A helical minibinder for a hydrogenase maturation protease

A methionine on a loop marked one edge of the binding site, beside a stretch of helical surface rich in leucine. It belonged to the target, a hydrogenase maturation protease from an unclassified Neptuniibacter. No binding was measured: every structure and outcome here came from computational prediction.

Target sequence: MSCAVLGLGSPHGDDLVGWILIDELHTVVSSEIVCEKLSTPAHGLVNILPQYDRVIVIDACEMGKQAGEYVYHEDGSGFLHIQNVQVSSHSLGLAESWQLLKKLDMPLPQISLLLIQIGQTEAMAPLSDGVEKKLPQLIELLNKTVISVN

Starting binder, 67 residues: MKNEEKKARKKRKKDRLIVLKQIREMLKNEIKEKEKNGENDEELEKDEKKLSRAEEMIYNNEKELKQ

Co-folded model of the target and the binder:
Amino acid sequence: MSCAVLGLGSPHGDDLVGWILIDELHTVVSSEIVCEKLSTPAHGLVNILPQYDRVIVIDACEMGKQAGEYVYHEDGSGFLHIQNVQVSSHSLGLAESWQLLKKLDMPLPQISLLLIQIGQTEAMAPLSDGVEKKLPQLIELLNKTVISVN
Amino acid sequence: MKNEEKKARKKRKKDRLIVLKQIREMLKNEIKEKEKNGENDEELEKDEKKLSRAEEMIYNNEKELKQ
């Protein structure tokens, strides 16, 4: 069973968290697990999604929570049909790619979503304290998730 | 419709078109590979139907952008 972990992000404040988690995961997961960073817009998603049985997407967004709080959806496909849901601009690109692949009857993976509440996304800013404090928990969650798939 | 909303809609339509063109190229490459490997006509026909549908969607989306 093939698995990829995709970190959606940009170099701006808490939008970095997906990329930082990918960097950390590279050091602890099996070399058979693909870990990639994607920027916005995530046009490369349509090339990646059909290649894998399982994809875990990490995305930072506004959910009305405290910075660093997170939600994990093991089956995230339901969120790819919800219009006007306040997720991130990255999630709109993911939903569009998913829907086009589905319309054209292309192979699709099981998708999980790890959604992380942003605190701030100022240009070229580092992670906020709230998000940074959660990194160990997020890394542990992702590592356990990847192990259980394999 | 406000200028910012119209600009955002046009941007999404352009992004959608980029994604559709990527899918088209993926299908073209898969068909070429299957022809090289001697895959049967049924599998090739399925991929060719998907390619035809992708090209139709591209045409329709390009038409909308010109309006």

The binder began with two helices against the target. On the first, V19, L20 and I23 met target L100, with I23 also reaching V46, L101 and L104. Binder R16 formed a salt bridge with target E96, and L27 touched that loop methionine, M106. The second helix covered target K103 to D105. Each candidate was compared with the current lead, initially this design.

The first candidate combined I18Q, Q22W, R53Y and A54H, and scored far below the start. It had no reliable placement on the target. Binder Q22 had rested on target H43 and V46, and A54 on L104, so large rings may have crowded both helices.

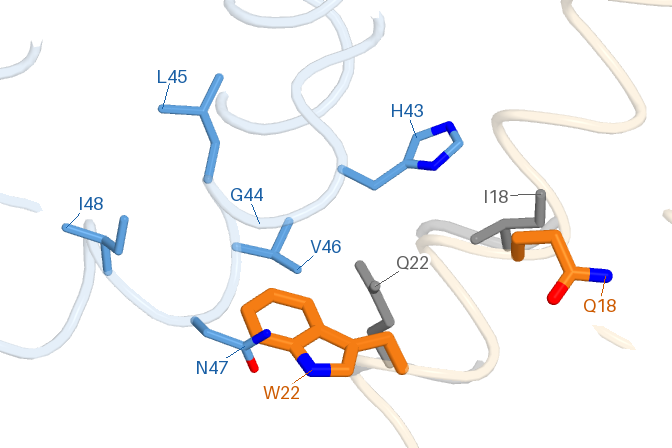
Binder Q22W and I18Q overlaid on the earlier pose near target H43, V46 and N47, with old side chains gray, new ones orange and target residues blue. Each close-up shows one of several predicted models, with close polar atoms joined by dashes; the text follows the consensus of the predictions, so the two can differ.

With V19I, Q22A and E55I, predicted binding improved, and this became the current lead. Binder V19 had touched only target L100, whereas isoleucine, one carbon larger, also reached E96 and S97. A22 merely grazed target H43 and V46, and position 55 stayed out of contact. Better filling at 19 was a plausible cause, though the swaps were not separated.

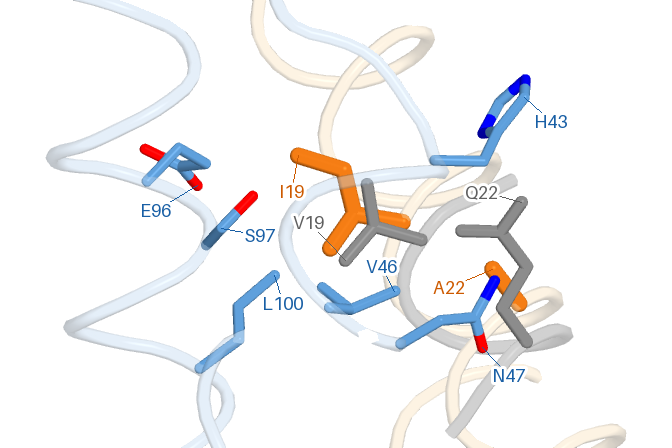
Binder V19I and Q22A beside target H43, V46, E96, S97 and L100.

L20M, M26F, R53E and A54Y made a much poorer predicted binder, whose position was uncertain. Binder R53 had hydrogen-bonded to the backbone of target K103, which glutamate could not do with a carbonyl. Rings replacing M26, against target P50, and A54, against L104, may also have fitted badly.

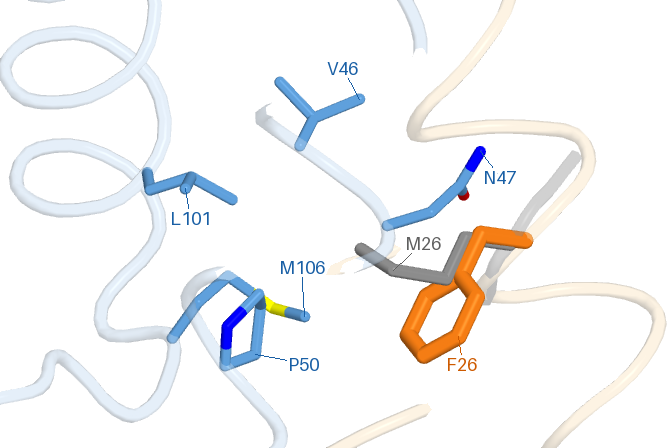
Binder M26F overlaid on the earlier pose near target V46, N47, P50 and M106.

Next came I19V, M26G and L27H, and predicted binding fell steeply. No convincing complex emerged. The swaps trimmed or made more polar the binder groups facing target L100, P50 and M106, and glycine could also have weakened the first helix.

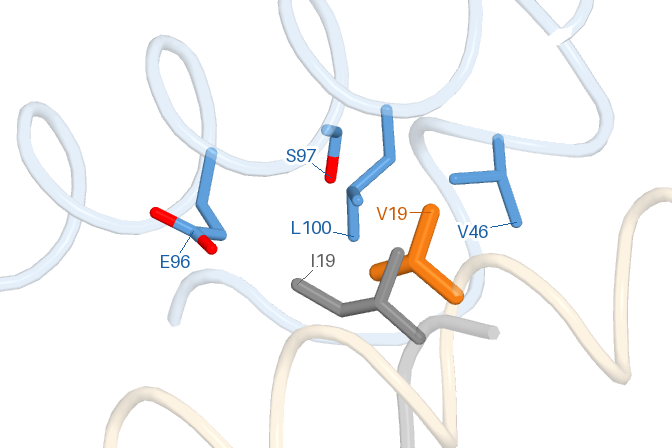
Binder I19V overlaid on the earlier pose near target E96, S97 and L100.

The pair R16M and A22R scored well below the current lead, without a dependable pose. Methionine could not keep the salt bridge to target E96, while arginine put a long, charged chain beside target H43 and V46. Either could have been responsible.

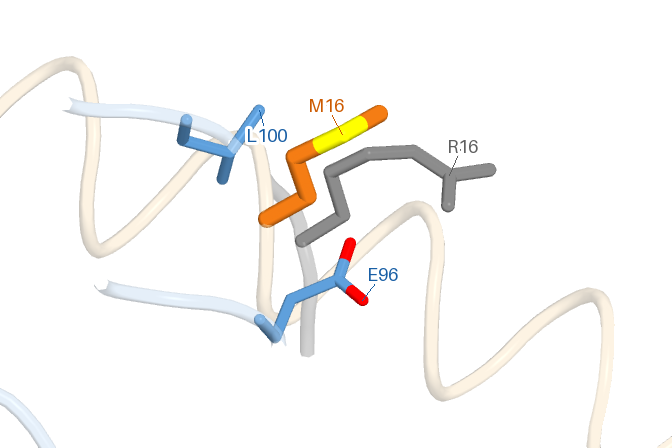
Binder R16M overlaid on the earlier pose near target E96 and L100.

D47W with Y59E gave a better predicted binder, and both were kept. Binder D47 had made no lasting contact, but tryptophan lay against target M106. Binder M26 left target P50 for M106, and K50 also met that methionine while adding a hydrogen bond to the L104 backbone. Since position 59 stayed clear of the target, enclosing the nonpolar methionine seemed the likelier explanation.

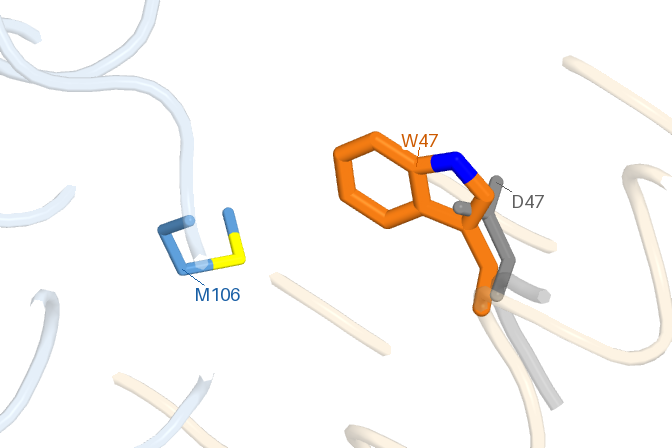
Binder D47W beside target M106.

Together, I19M, L20R, I23S and K50Y were predicted to be very harmful. The model could not settle where the binder sat. Serine at 23 and arginine at 20 put polar groups where hydrocarbon had covered target L100, and tyrosine replaced the lysine that bonded to the loop backbone.

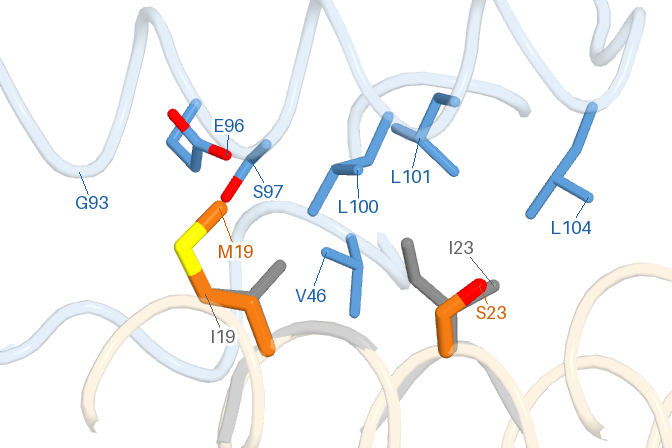
Binder I19M and I23S overlaid on the earlier pose near target V46, L100, L101 and L104.

A candidate carrying R16Q, I18T, K50R and N60D scored above the current lead and replaced it. Binder Q16 traded the salt bridge for a hydrogen bond to target E96 and still touched L100, so a charge there appeared optional. R50 kept lysine's contacts with target L104, D105 and M106. T18 let go of target H43, which A22 now met, and D60 made no steady contact. These modest changes did not clearly explain the gain.

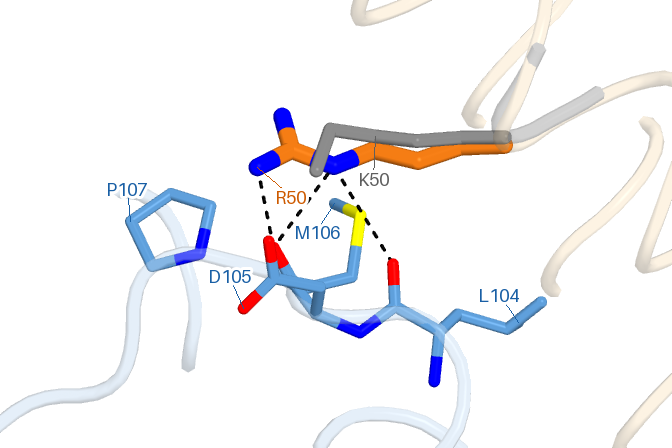
Binder K50R beside target L104, D105, M106 and P107.

Predicted binding was sharply reduced by A22E, I23M, L27N and R53Q, which left no trustworthy pose. Binder I23 had sat among target V46, L100, L101 and L104, and flexible methionine may have fitted less snugly. Asparagine at 27 also offered a poorer surface for target M106 than leucine had.

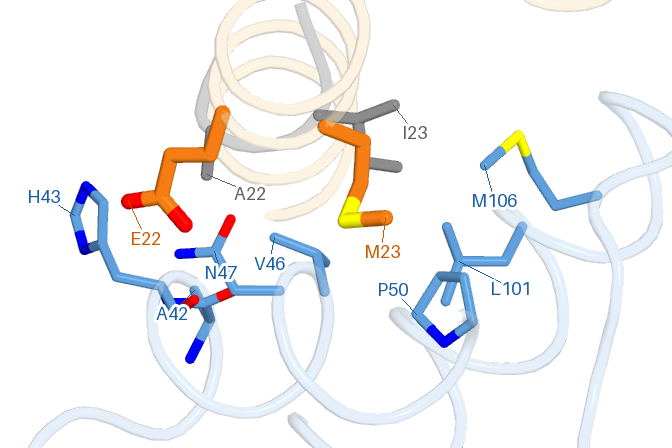
Binder I23M and A22E overlaid on the earlier pose near target H43, V46, L101 and M106.

Two conservative swaps, I19V and L20I, scored far below the current lead. Binder I19 by now spanned target A42, E96, S97 and L100, but valine reached only S97 and L100. I20 still touched L100, while binder A22 and M26 lost target H43 and N47. This suggested that the extra carbon at 19 helped seat the helix, although L20I may have shared the blame.

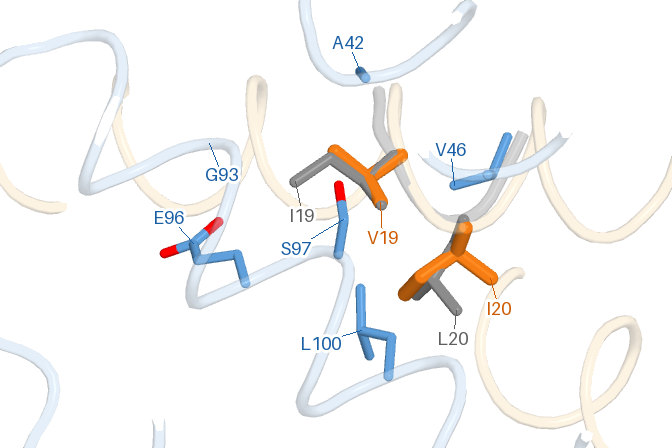
Binder I19V and L20I beside target A42, E96, S97 and L100.

R12K, I23L, R53L and A54V produced a far poorer predicted binder. Leucine at 23 kept target V46 and L100 but lost L101 and L104, and binder I19 moved from S97 and L100 toward H43 and V46. L53 and V54 still touched target L104, but the hydrogen bond from 53 to K103 was gone. Position 12 remained marginal.

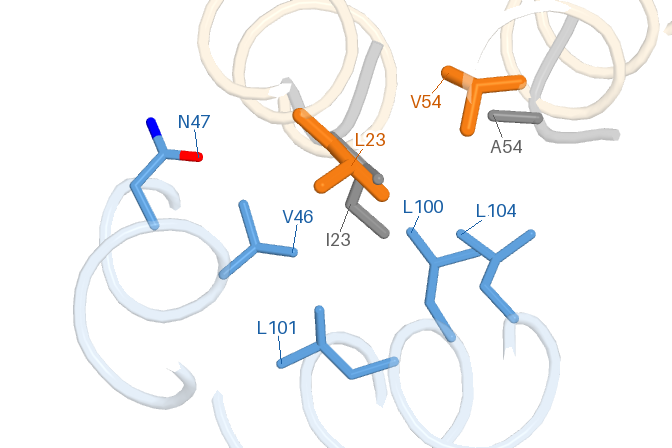
Binder I23L and A54V beside target V46, L100, L101 and L104.

The set Q16H, A22S and I23L was predicted to be strongly harmful. Binder H16 lost target E96, while S22 exchanged contact with H43 for a hydrogen bond to N47. L23 lost target L100 and L101, and I19 again leaned toward H43 and V46. Both candidates with leucine at 23 missed L101, suggesting that isoleucine's branching suited this spot better.

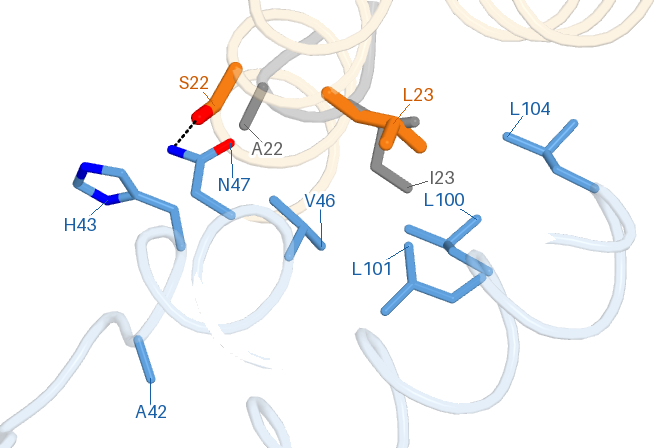
Binder I23L and A22S beside target H43, V46, N47, L100 and L101.

After I19M, E30A, R50L and R53V, predicted binding was greatly reduced. The binder shifted, with M19 leaving target S97 and L100 for a patch including P41, H43 and L92. L50 and V53 found nonpolar contacts but could not hydrogen-bond to the target backbone, and the bonds from binder 16 to E96 and from 30 to Q51 vanished too. The new packing apparently did not compensate.

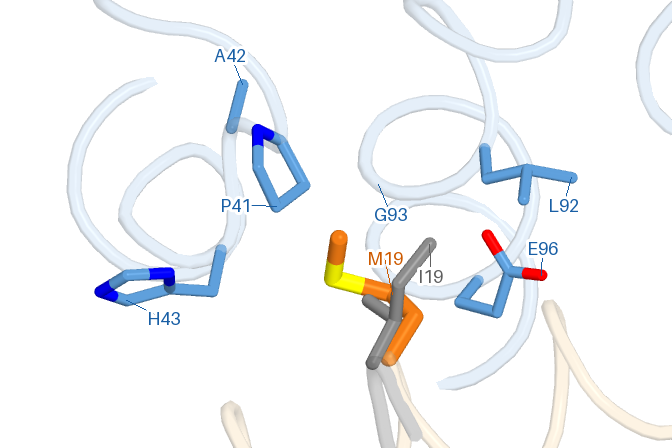
Binder I19M near target P41, H43, L92 and E96, with the old binder overlaid on the new pose.

I23F, L27V, W47L and R53I scored far lower than the current lead, with no credible binding arrangement. Phenylalanine may have been too large for the space around binder 23. The swaps at 27 and 47 shrank two side chains covering target M106, and isoleucine at 53 could not bond to K103.

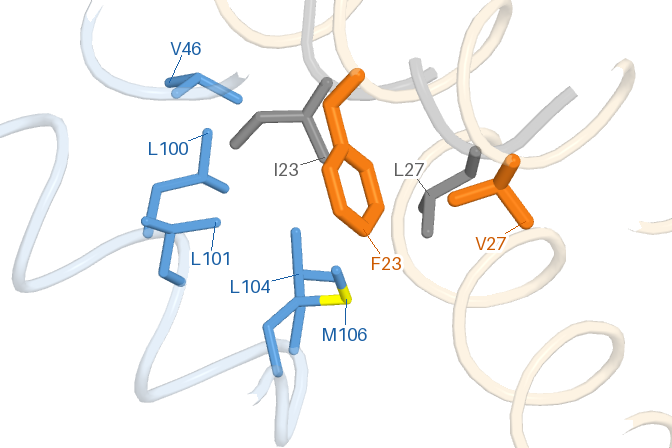
Binder I23F and L27V beside target V46, L100, L101, L104 and M106.

I19D and A54M were predicted to be highly harmful, and the pose was unresolved. Aspartate placed a negative charge near target E96 and L100, probably an unfavorable setting. Methionine may also have crowded target L104, where alanine had fitted.

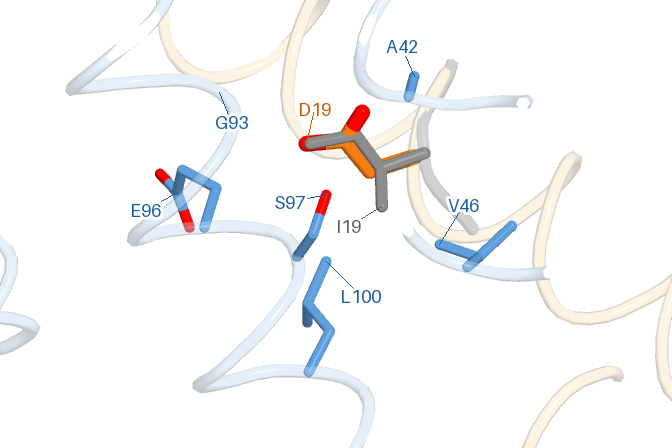
Binder I19D overlaid on the earlier pose near target A42, E96, S97 and L100.

With E30K and K32R, predicted binding was essentially unchanged, and neither was kept. Binder 30 lost its hydrogen bond to target Q51, Q16 packed less against E96, and position 32 stayed away from the target. The bond to Q51 therefore seemed dispensable.

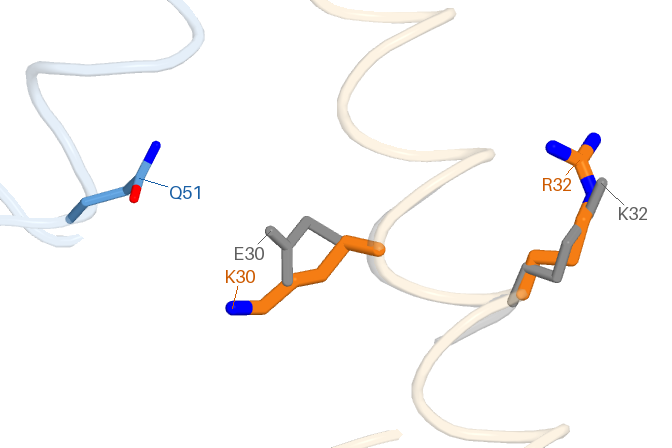
Binder E30K and K32R, with target Q51.

The combination I19V, A22I, R50W and R53K was a much poorer predicted binder. The pose moved, carrying W50 away from the target loop to G93, E96 and S97. Binder V19 only brushed target N47, I22 and K53 had no lasting partners, and Q16 and M26 lost E96 and M106. So broad a rearrangement could not be assigned to one swap.

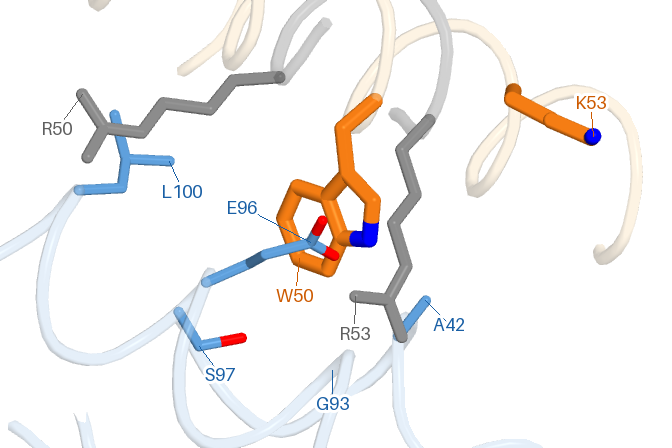
Binder R50W and R53K near target G93, E96, S97 and L100, with the old binder overlaid on the new pose.

The best design carried R16Q, I18T, V19I, Q22A, D47W, K50R, E55I, Y59E and N60D. It scored far above the start, with a confidently predicted interface.

Final sequence: MKNEEKKARKKRKKDQLTILKAIREMLKNEIKEKEKNGENDEELEKWEKRLSRAIEMIEDNEKELKQ

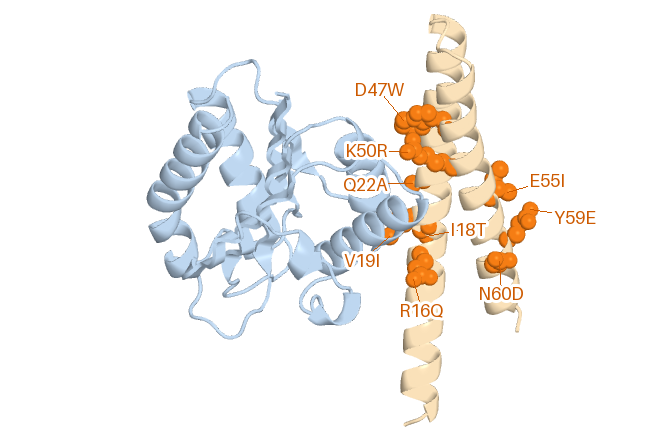
The final complex, with the target pale blue, the binder pale orange and side chains that differ from the start as orange spheres.

The predictions favored a closely fitted nonpolar center: isoleucine at binder 19 against target A42, E96, S97 and L100, leucine at 20 on L100, and isoleucine at 23 among V46, L100, L101 and L104. Small alanines suited binder 22, by target H43, and 54, by L104. Target M106 was best covered by binder M26, L27 and W47. Around this center, the models preferred hydrogen-bond donors: glutamine or arginine at binder 16 for target E96, arginine or lysine at 50 for the L104 and D105 backbone, and arginine at 53 for the K103 backbone.

They disfavored polar or reshaped side chains at binder 19 and 23, bulk at 22 and 54, and loss of the donors at 50 and 53. Because every candidate combined swaps, these preferences remained inferences from groups of changes.